Student: The target is the catalytic subunit of molybdopterin synthase. What is its site like?

Tutor: It is a stretch of strands and adjoining loops, which our minibinder meets with two helices and a loop. Every structure and binding effect we discuss, however plausible, is computed rather than measured.

Student: Here is the target: MVIDSSFEVVHAVLSAEPISVDQAIAAVDSETAGAVVSFSGVVRNHDGGKAVDRLTYSAHPTAHQVLADVVATLVAEHAGEAEQPVRIWAAHRVGKLEVGDPALVCAVSAAHRGQAFAVCSELVDRIKEQVPIWKEQFFSDGTVEWVGAGE

And the starting binder: SEEAYVEALAEFLEENADLFKGLDDEDEFEKAFRRAAEEPKFKALLSVELSMKESSRIANRLHRILRELGFTEESASYFIRFFLQNVYALAQ

Here is the predicted structure of the unmutated complex.
């Protein structure tokens, strides 16, 4: 087995369908993994001191390719660091969401927790920074605001 | 500049708002947007490279402009979503 195949990207997509942290954790499960780290970014009931009713996520047509490139770059930067398989699952929701709905879910499994935490944290940060997704927030006071998903 | 960009968008919309009048259906609105995007001024604006932060600020300014021109909340949301999907934007 070639050592450079130690990273497996199980899933990295924009999803019009509901996503869940339980799905992500199950997908990265592995007999060689001693650690699983997950992130769930959910729609909050407030932002900037204002009550949020709902929001809509919209993605640029290139967003799917940018997400794929973000993950591939992260994997390349960590190449050769894993002696056991590292498995990655990521999805960002698009469309209409309600308060409490998961918007971004990531999960990483690895032999040890240090790597699982590092990869998951970097994955979340880079997705928020680089993937061209906007949200339209509908506040309870009737106002609307457009914000990049990573802001 | 961002100010000049938004002023050009506002001018285009003031001159061409009739293309969107009375359209509440998303598919019909998208057709109108595609026709508007063939106009040289708007096509040029869509070709300008915008960062994510610039796009967000412009989207919020567009929301105000569209509402002042009589777009419903729903119609303004359609326009801005199609605008963001059609700008020559890099995620930076």
């Amino acid at each position: 087995m070639v050592i450079d195949s130690s990273f497996e990207v199980v899933h990295a997509v924009l999803s019009a369908e509901p996503i869940s942290v339980d799905q992500a954790i199950a997908a990265v499960d592995s007999e060689t993994a001693g650690a699983v780290v997950s992130f769930s970014g959910v729609v909050r009931n407030h932002d900037g001191g204002k009550a949020v009713d709902r929001l809509t996520y919209s993605a640029h047509p290139t967003a799917h390719q940018v997400l794929a490139d973000v993950v591939a770059t992260l994997v390349a930067e960590h190449a050769g660091e894993a002696e056991q398989p590292v498995r990655i699952w990521a999805a960002h929701r698009v469309g209409k969401l309600e308060v409490g709905d998961p918007a971004l879910v990531c999960a990483v499994s690895a032999a040890h927790r240090g790597q699982a935490f590092a990869v998951c944290s970097e994955l979340v940060d880079r997705i928020k920074e680089q993937v061209p997704i906007w949200k339209e927030q509908f506040f309870s006071d009737g106002t609307v605001e457009w914000v990049g998903a990573g802001e | 500049s961002e100010e000049a960009y938004v002023e050009a968008l506002a001018e285009f919309l003031e001159e061409n708002a009739d293309l969107f009048k009375g359209l509440d259906d998303e598919d019909e609105f998208e057709k109108a947007f595609r026709r508007a995007a063939e106009e040289p001024k708007f096509k040029a604006l869509l070709s300008v490279e915008l960062s994510m932060k610039e796009s967000s600020r412009i989207a919020n300014r567009l929301h105000r402009i569209l509402r002042e021109l009589g777009f419903t909340e729903e119609s303004a949301s359609y326009f801005i979503r199609f605008f963001l999907q059609n700008v020559y934007a890099l995620a930076q």

Is binding to the target enhanced by the binder swap p.Val87Ile?

Tutor: Yes, predicted binding is enhanced. This loop residue hydrogen-bonds to target His60 through its backbone, whichever side chain it carries. Elsewhere, binder Ser55 gains a hydrogen bond to target Trp134, while binder His63 eases off target Val144. The local contacts don't explain the gain, but Ile87 joins the running best.

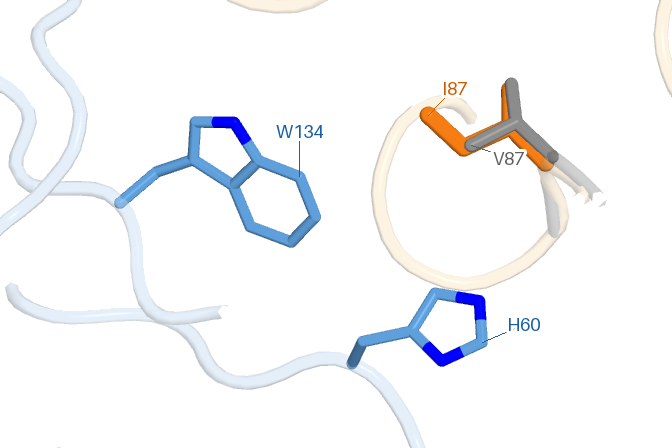
The p.Val87Ile swap near target His60 and Trp134, with the old side chain gray, the new one orange and target residues blue. These views use one predicted model apiece and draw its polar contacts as dashes; some don't hold up in repeat predictions, and the text doesn't count them.

Student: Suppose p.His63Ala + p.Leu84Trp were present. Would this become a poorer binder?

Tutor: Yes, a far poorer one in the prediction. In helix 4, alanine gives up histidine's faint touch on target Val144. In helix 5, Leu84 lies against target Trp134 and Trp146, whereas tryptophan keeps only Trp134. Binder Ser55 also loses its hydrogen bond. Crowding at 84 is plausible, though this step doesn't isolate it.

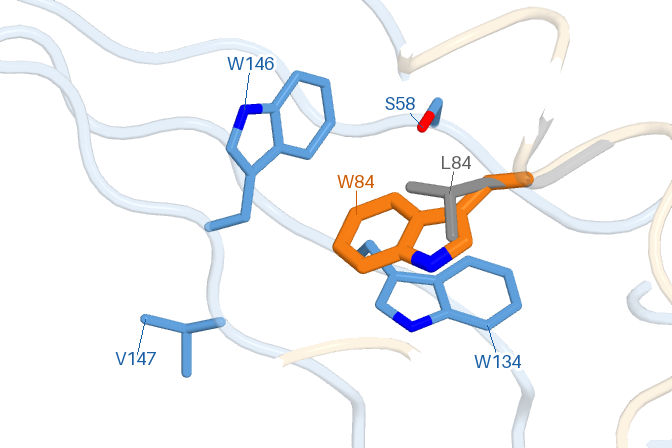
The p.Leu84Trp swap with target Ser58, Trp134 and Trp146.

Student: Say what p.Ala59Val + p.Glu73Tyr + p.Gln85Tyr does to the interaction.

Tutor: It greatly loosens the modelled interaction. Binder residue 59 still meets target Trp146. In helix 5, glancing contacts become firmer: Tyr73 hydrogen-bonds to the backbone of target Gly142 and rests on Val144, and binder Tyr85 leans on target Pro61. Binder Ser55 loses its hydrogen bond, but the contacts don't readily explain so large a drop.

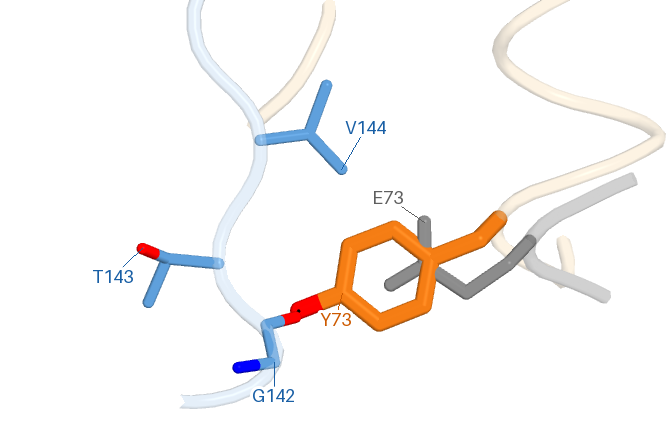
The p.Glu73Tyr swap with target Gly142, Thr143 and Val144.

Student: Does the p.Asn60Arg + p.Ser77Thr + p.Arg81Phe variant still hold onto the target as well as before?

Tutor: No, it is predicted to hold on far less well. Binder Arg60 keeps asparagine's contacts with target Trp146 and adds a salt bridge to Glu151. Binder Thr77 still hydrogen-bonds to target Glu136, and binder Phe81 still meets target Ser58. These contacts leave the loss unexplained.

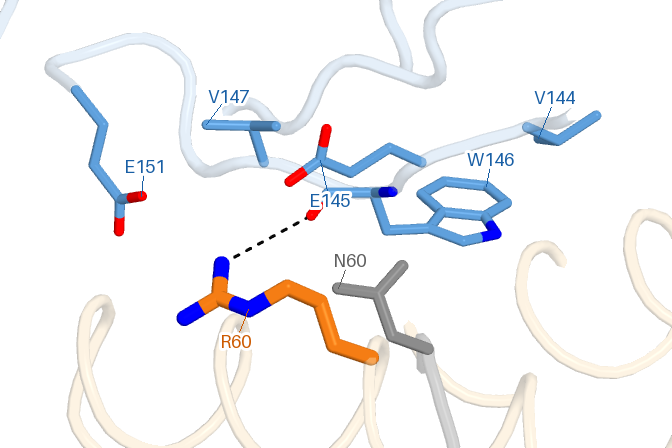
The p.Asn60Arg swap with target Glu145, Trp146 and Glu151.

Student: Can I order p.Glu54Gln + p.His63Gln + p.Ala89Leu without worrying about losing binding?

Tutor: Going by the prediction, yes: binding should improve. In the binder's loop, Ala89 touches only target His60, while leucine also reaches Pro132 and Trp134, plausibly burying more nonpolar surface. Binder Gln63 settles against target Val144, and binder residue 54 makes no lasting contact either way. Binder Glu73 also gains a salt bridge to target Arg54 and contact with Phe138. No single swap can claim the credit, and all three enter the running best.

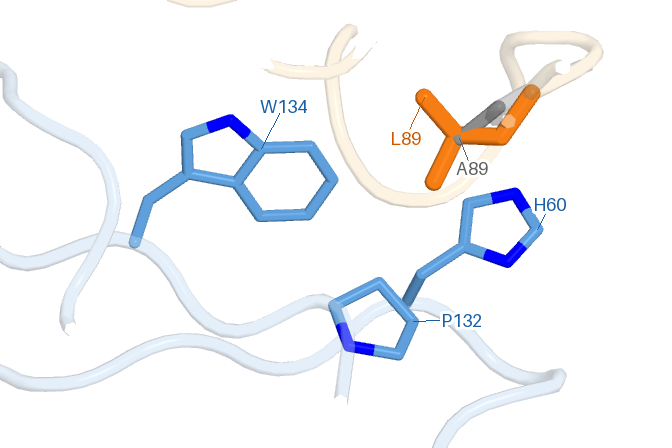
The p.Ala89Leu swap with target His60, Pro132 and Trp134.

Student: Is binding enhanced by p.Gln63Tyr + p.Arg81Ser + p.Leu84Lys?

Tutor: No, computed binding is greatly diminished. Binder Tyr63 adds contact with target Trp146, but binder Ser81 lets go of target Ser58. Binder Lys84 hydrogen-bonds to that serine and forms a salt bridge with target Glu136, which loses its bond to binder Ser77. Burying a charge beside the target's tryptophans may cost more than the new pairings repay.

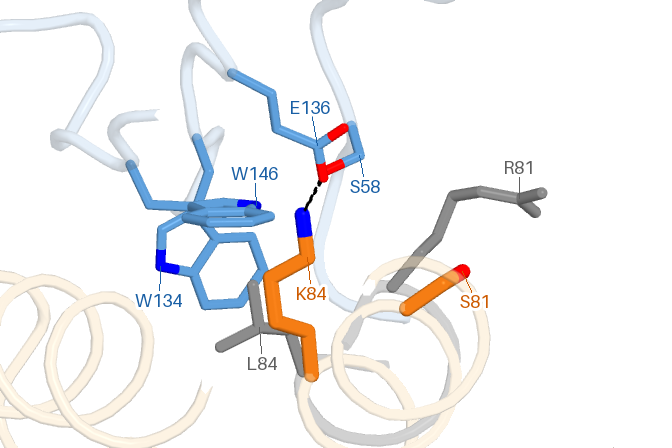
The p.Leu84Lys + p.Arg81Ser swaps with target Ser58, Trp134, Glu136 and Trp146.

Student: Suppose p.Leu84Trp alone were present. Would this become a poorer binder?

Tutor: Yes, it is expected to be far poorer. Tryptophan touches target Trp134 and Trp146 as leucine does, but binder Ser55 and Gln63 lose their packing, and binder Glu73 its salt bridge. This swap suffices for a large loss, perhaps because the bulky ring wedges the surfaces apart.

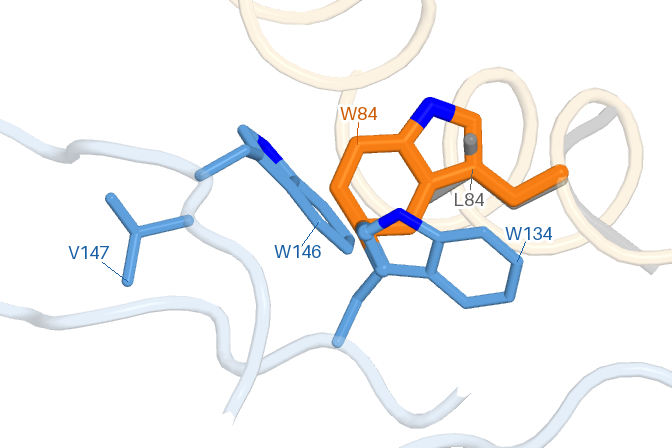
The p.Leu84Trp swap with target Trp134, Trp146 and Val147.

Student: Say what p.Lys53Arg + p.Glu73Met does to the interaction.

Tutor: Nothing notable; the predicted interaction holds. Binder residue 53, in helix 4, only grazes target Glu151 either way. Binder Met73 keeps target Phe138 and trades the salt bridge with Arg54 for contact with Val144, so that bridge seems replaceable. The running best stays as it is.

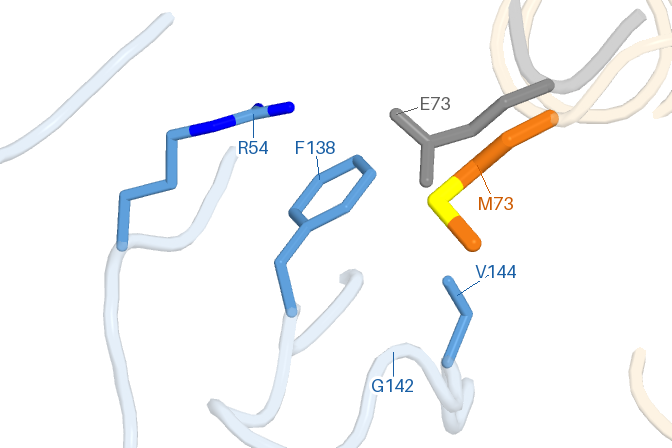
The p.Glu73Met swap with target Arg54, Phe138 and Val144.

Student: Does p.Asn60Ile + p.Ile80His + p.Leu84Trp still hold on as well as before?

Tutor: No, its modelled hold is far weaker. Binder Ile60 cannot make asparagine's side-chain hydrogen bond to the backbone of target Trp146, although binder His80 and Trp84 stay against that residue. Since Trp84 is so damaging alone, we can't judge the other swaps here.

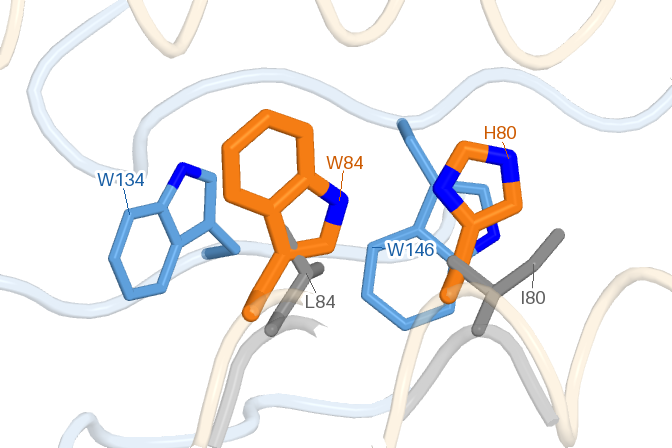
The p.Leu84Trp + p.Ile80His swaps with target Trp134 and Trp146.

Student: Can I order p.Lys53Ala + p.Gln63Leu + p.Leu89Tyr without risking binding?

Tutor: No, binding is predicted to drop. Binder residues 53 and 63 keep similar contacts, but Tyr89 gives up target Trp134 while gaining a hydrogen bond to the backbone of target Gln130. Binder Glu73 loses its salt bridge too. Uncovering Trp134 may contribute.

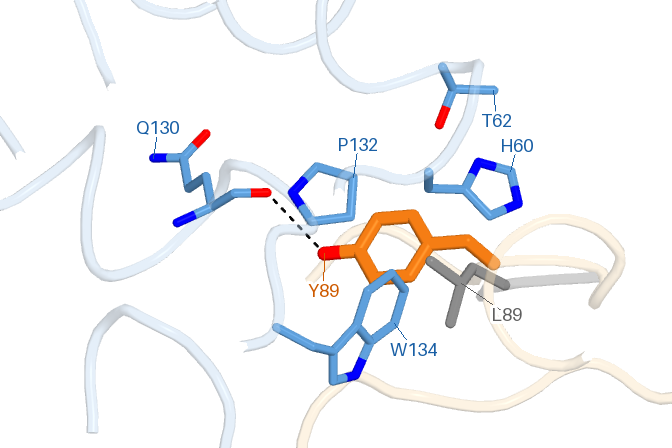
The p.Leu89Tyr swap with target His60, Gln130, Pro132 and Trp134.

Student: Is binding enhanced by p.Met52Val + p.Ser55Val + p.Arg81Ile?

Tutor: No, predicted binding is essentially unaltered. In helix 4, Val52 keeps target Pro132 and Trp134 and adds Gly148 and Ala149. Binder Val55 loses serine's hydrogen bond to Trp134, but binder Ser56 supplies one. Binder Ile81 only brushes target Ser58. Gains and losses may cancel, and nothing is carried forward.

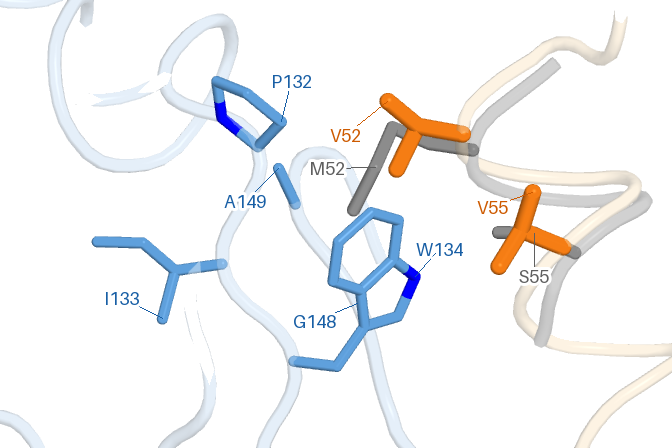
The p.Met52Val + p.Ser55Val swaps with target Pro132, Trp134, Gly148 and Ala149.

Student: Suppose p.Met52Phe were present. Would the binder be poorer?

Tutor: Yes, poorer as modelled. The ring keeps methionine's partners and adds target Val131, Ile133 and Gly148. Meanwhile, binder Ser56 shifts its hydrogen bond from the backbone of target Gly148 to Trp134. A rigid ring may fit less comfortably here than methionine or valine, despite touching more.

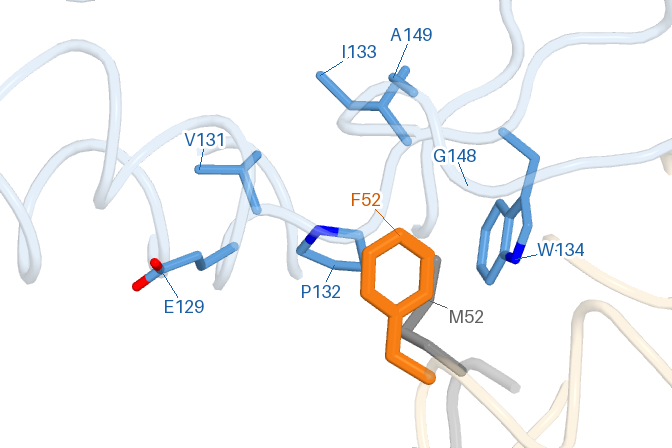
The p.Met52Phe swap with target Val131, Pro132, Ile133, Trp134 and Gly148.

Student: Say what p.Asn60Gln does to the interaction.

Tutor: It loosens the predicted interaction. Glutamine preserves the hydrogen bond from helix 4 to the backbone of target Trp146, but lies against target Glu145 instead of that tryptophan. Asparagine, one carbon shorter, seems to have the length to bond with Trp146 and nestle against it at once.

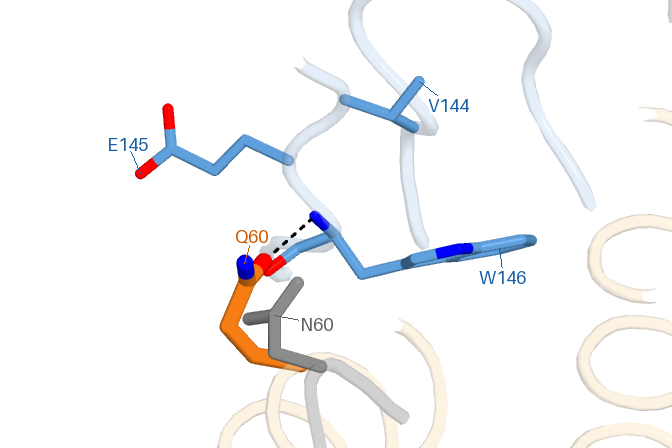
The p.Asn60Gln swap with target Val144, Glu145 and Trp146.

Student: Does p.Ile80Tyr + p.Leu84Tyr + p.Leu89Gln still hold on as well as before?

Tutor: No, it is expected to hold on far less well. No reliable bound arrangement emerges, so its contacts are unknown. The original aliphatic side chains together cover target Trp134 and Trp146, and larger or more polar replacements probably spoil that fit.

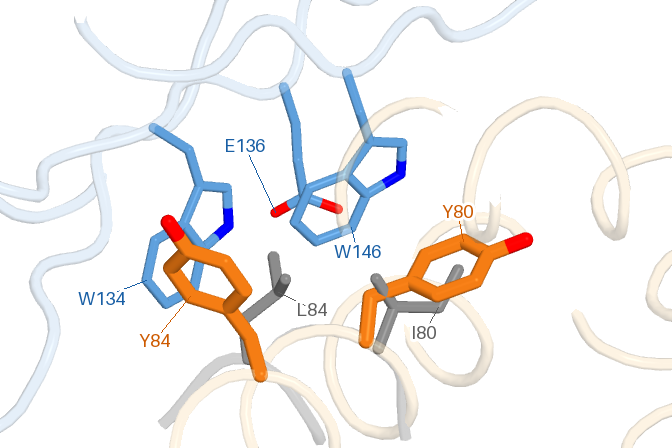
The p.Leu84Tyr + p.Ile80Tyr swaps with target Trp134, Glu136 and Trp146.

Student: Can I order p.Ser56Trp + p.Glu73Gln without worrying about losing binding?

Tutor: On the prediction, yes: binding should improve. Binder Ser56 offers a hydrogen bond to the backbone of target Gly148; tryptophan instead spreads over target Trp134, Trp146, Val147, Gly148 and Glu151. Binder Gln73 gives up the salt bridge but touches target Val144 as well as Phe138. The ring's broad coverage is a plausible cause, though neither swap is tested alone. Both join the running best.

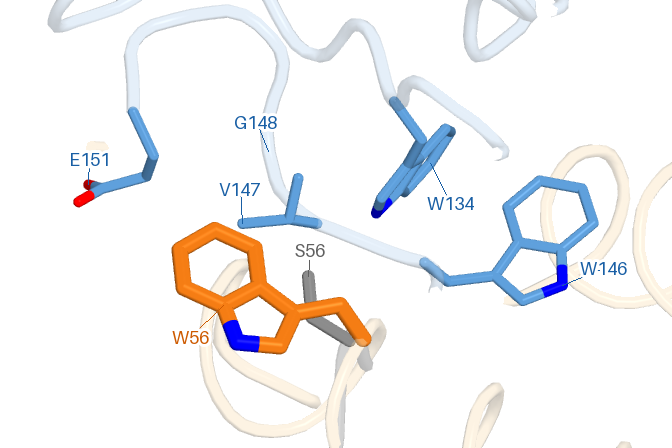
The p.Ser56Trp swap with target Trp134, Trp146, Val147, Gly148 and Glu151.

Student: Is binding enhanced by p.Met52Arg + p.Arg81Met + p.Leu84Glu?

Tutor: No, computed binding is sharply diminished, and the variant cannot be placed on the target with confidence. Binder Met52 and Leu84 normally lie on nonpolar surface around target Trp134, so burying charges there is a likely problem. The effect of replacing binder Arg81, beside target Ser58, can't be separated out.

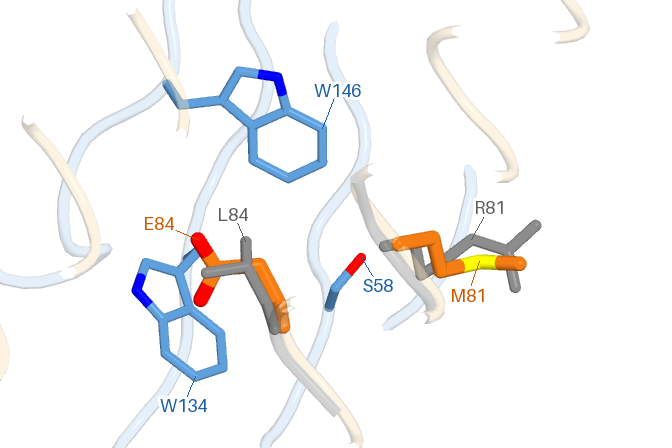
The p.Leu84Glu + p.Arg81Met swaps with target Ser58, Trp134 and Trp146, the variant overlaid on the earlier design's pose.

Student: Suppose p.Asn60Tyr + p.Ile87Val were present. Would this become a poorer binder?

Tutor: Yes, a far poorer one by prediction. Binder Tyr60 loses the hydrogen bond to target Trp146 and only skims it. Binder Trp56 also leaves that residue, and binder Met52 and Ser55 lose their packing against target Trp134. Binder Val87 keeps its backbone bond, but undoes an earlier gain, so both swaps may contribute.

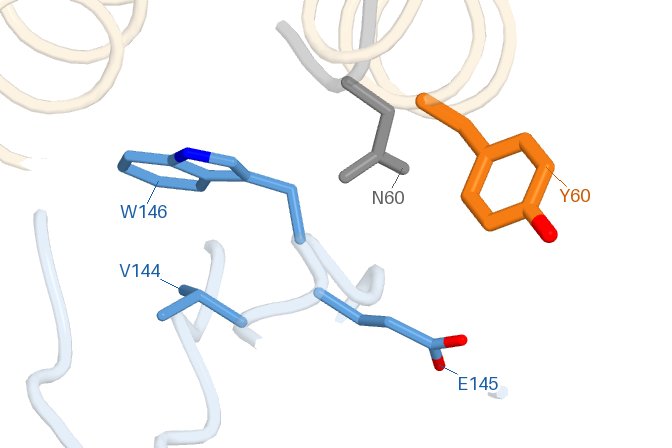
The p.Asn60Tyr swap with target Val144, Glu145 and Trp146.

Student: Say what p.Ser55Tyr + p.Asn60Ile + p.Gln73Val does to the interaction.

Tutor: It greatly loosens the modelled interaction. Binder residues 55 and 60 lose their hydrogen bonds and all lasting contact, while Val73 keeps target Val144 but not Phe138. Binder Ala59 and Leu89 also come away from the target's tryptophans, suggesting a disturbed core.

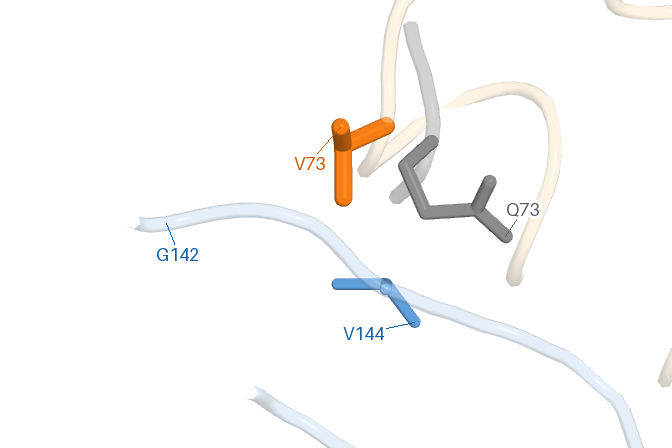
The p.Gln73Val swap with target Gly142 and Val144, the old binder overlaid on the new pose.

Student: Which design is best overall?

Tutor: The one carrying p.Glu54Gln + p.Ser56Trp + p.His63Gln + p.Glu73Gln + p.Val87Ile + p.Ala89Leu. It is predicted to bind far better than the start, with a confidently modelled interface. Its sequence is: SEEAYVEALAEFLEENADLFKGLDDEDEFEKAFRRAAEEPKFKALLSVELSMKQSWRIANRLQRILRELGFTQESASYFIRFFLQNIYLLAQ

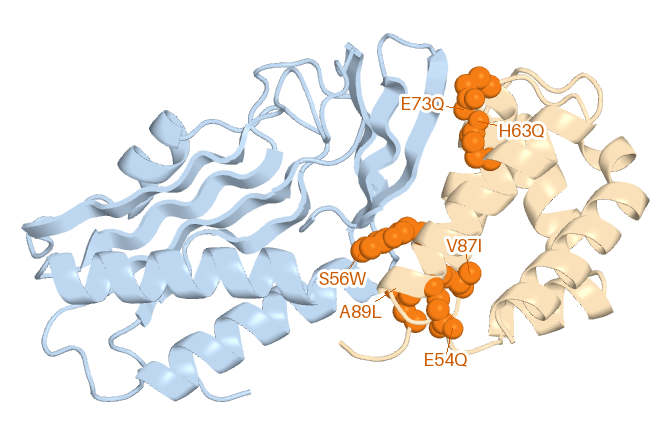
The whole final complex, target pale blue and binder pale orange, with side chains that differ from the start as orange spheres.

Student: So what does this target want from a binder?

Tutor: The predictions favor a snug nonpolar cover over target Trp134 and Trp146. On the binder, that means a broad aromatic at 56, leucines at 84 and 89, isoleucine at 80, little alanine at 59, and methionine or perhaps valine at 52.

Around that core, they favor hydrogen bonds from short binder side chains: Asn60 to the backbone of target Trp146, Ser77 to target Glu136, and Ser55, seemingly more replaceable, to target Trp134. At the edges, binder Ile87 bonds through its backbone to target His60, binder Arg81 meets target Ser58, and binder Gln63 and Gln73 cover target Val144, with no charge needed at 73.

They disfavor tryptophan at binder position 84, phenylalanine at 52, and even a modest lengthening of Asn60. Combined swaps also warn against charge at 84 and other replacements at 60. Extra contacts or a new salt bridge do not by themselves mean better predicted binding.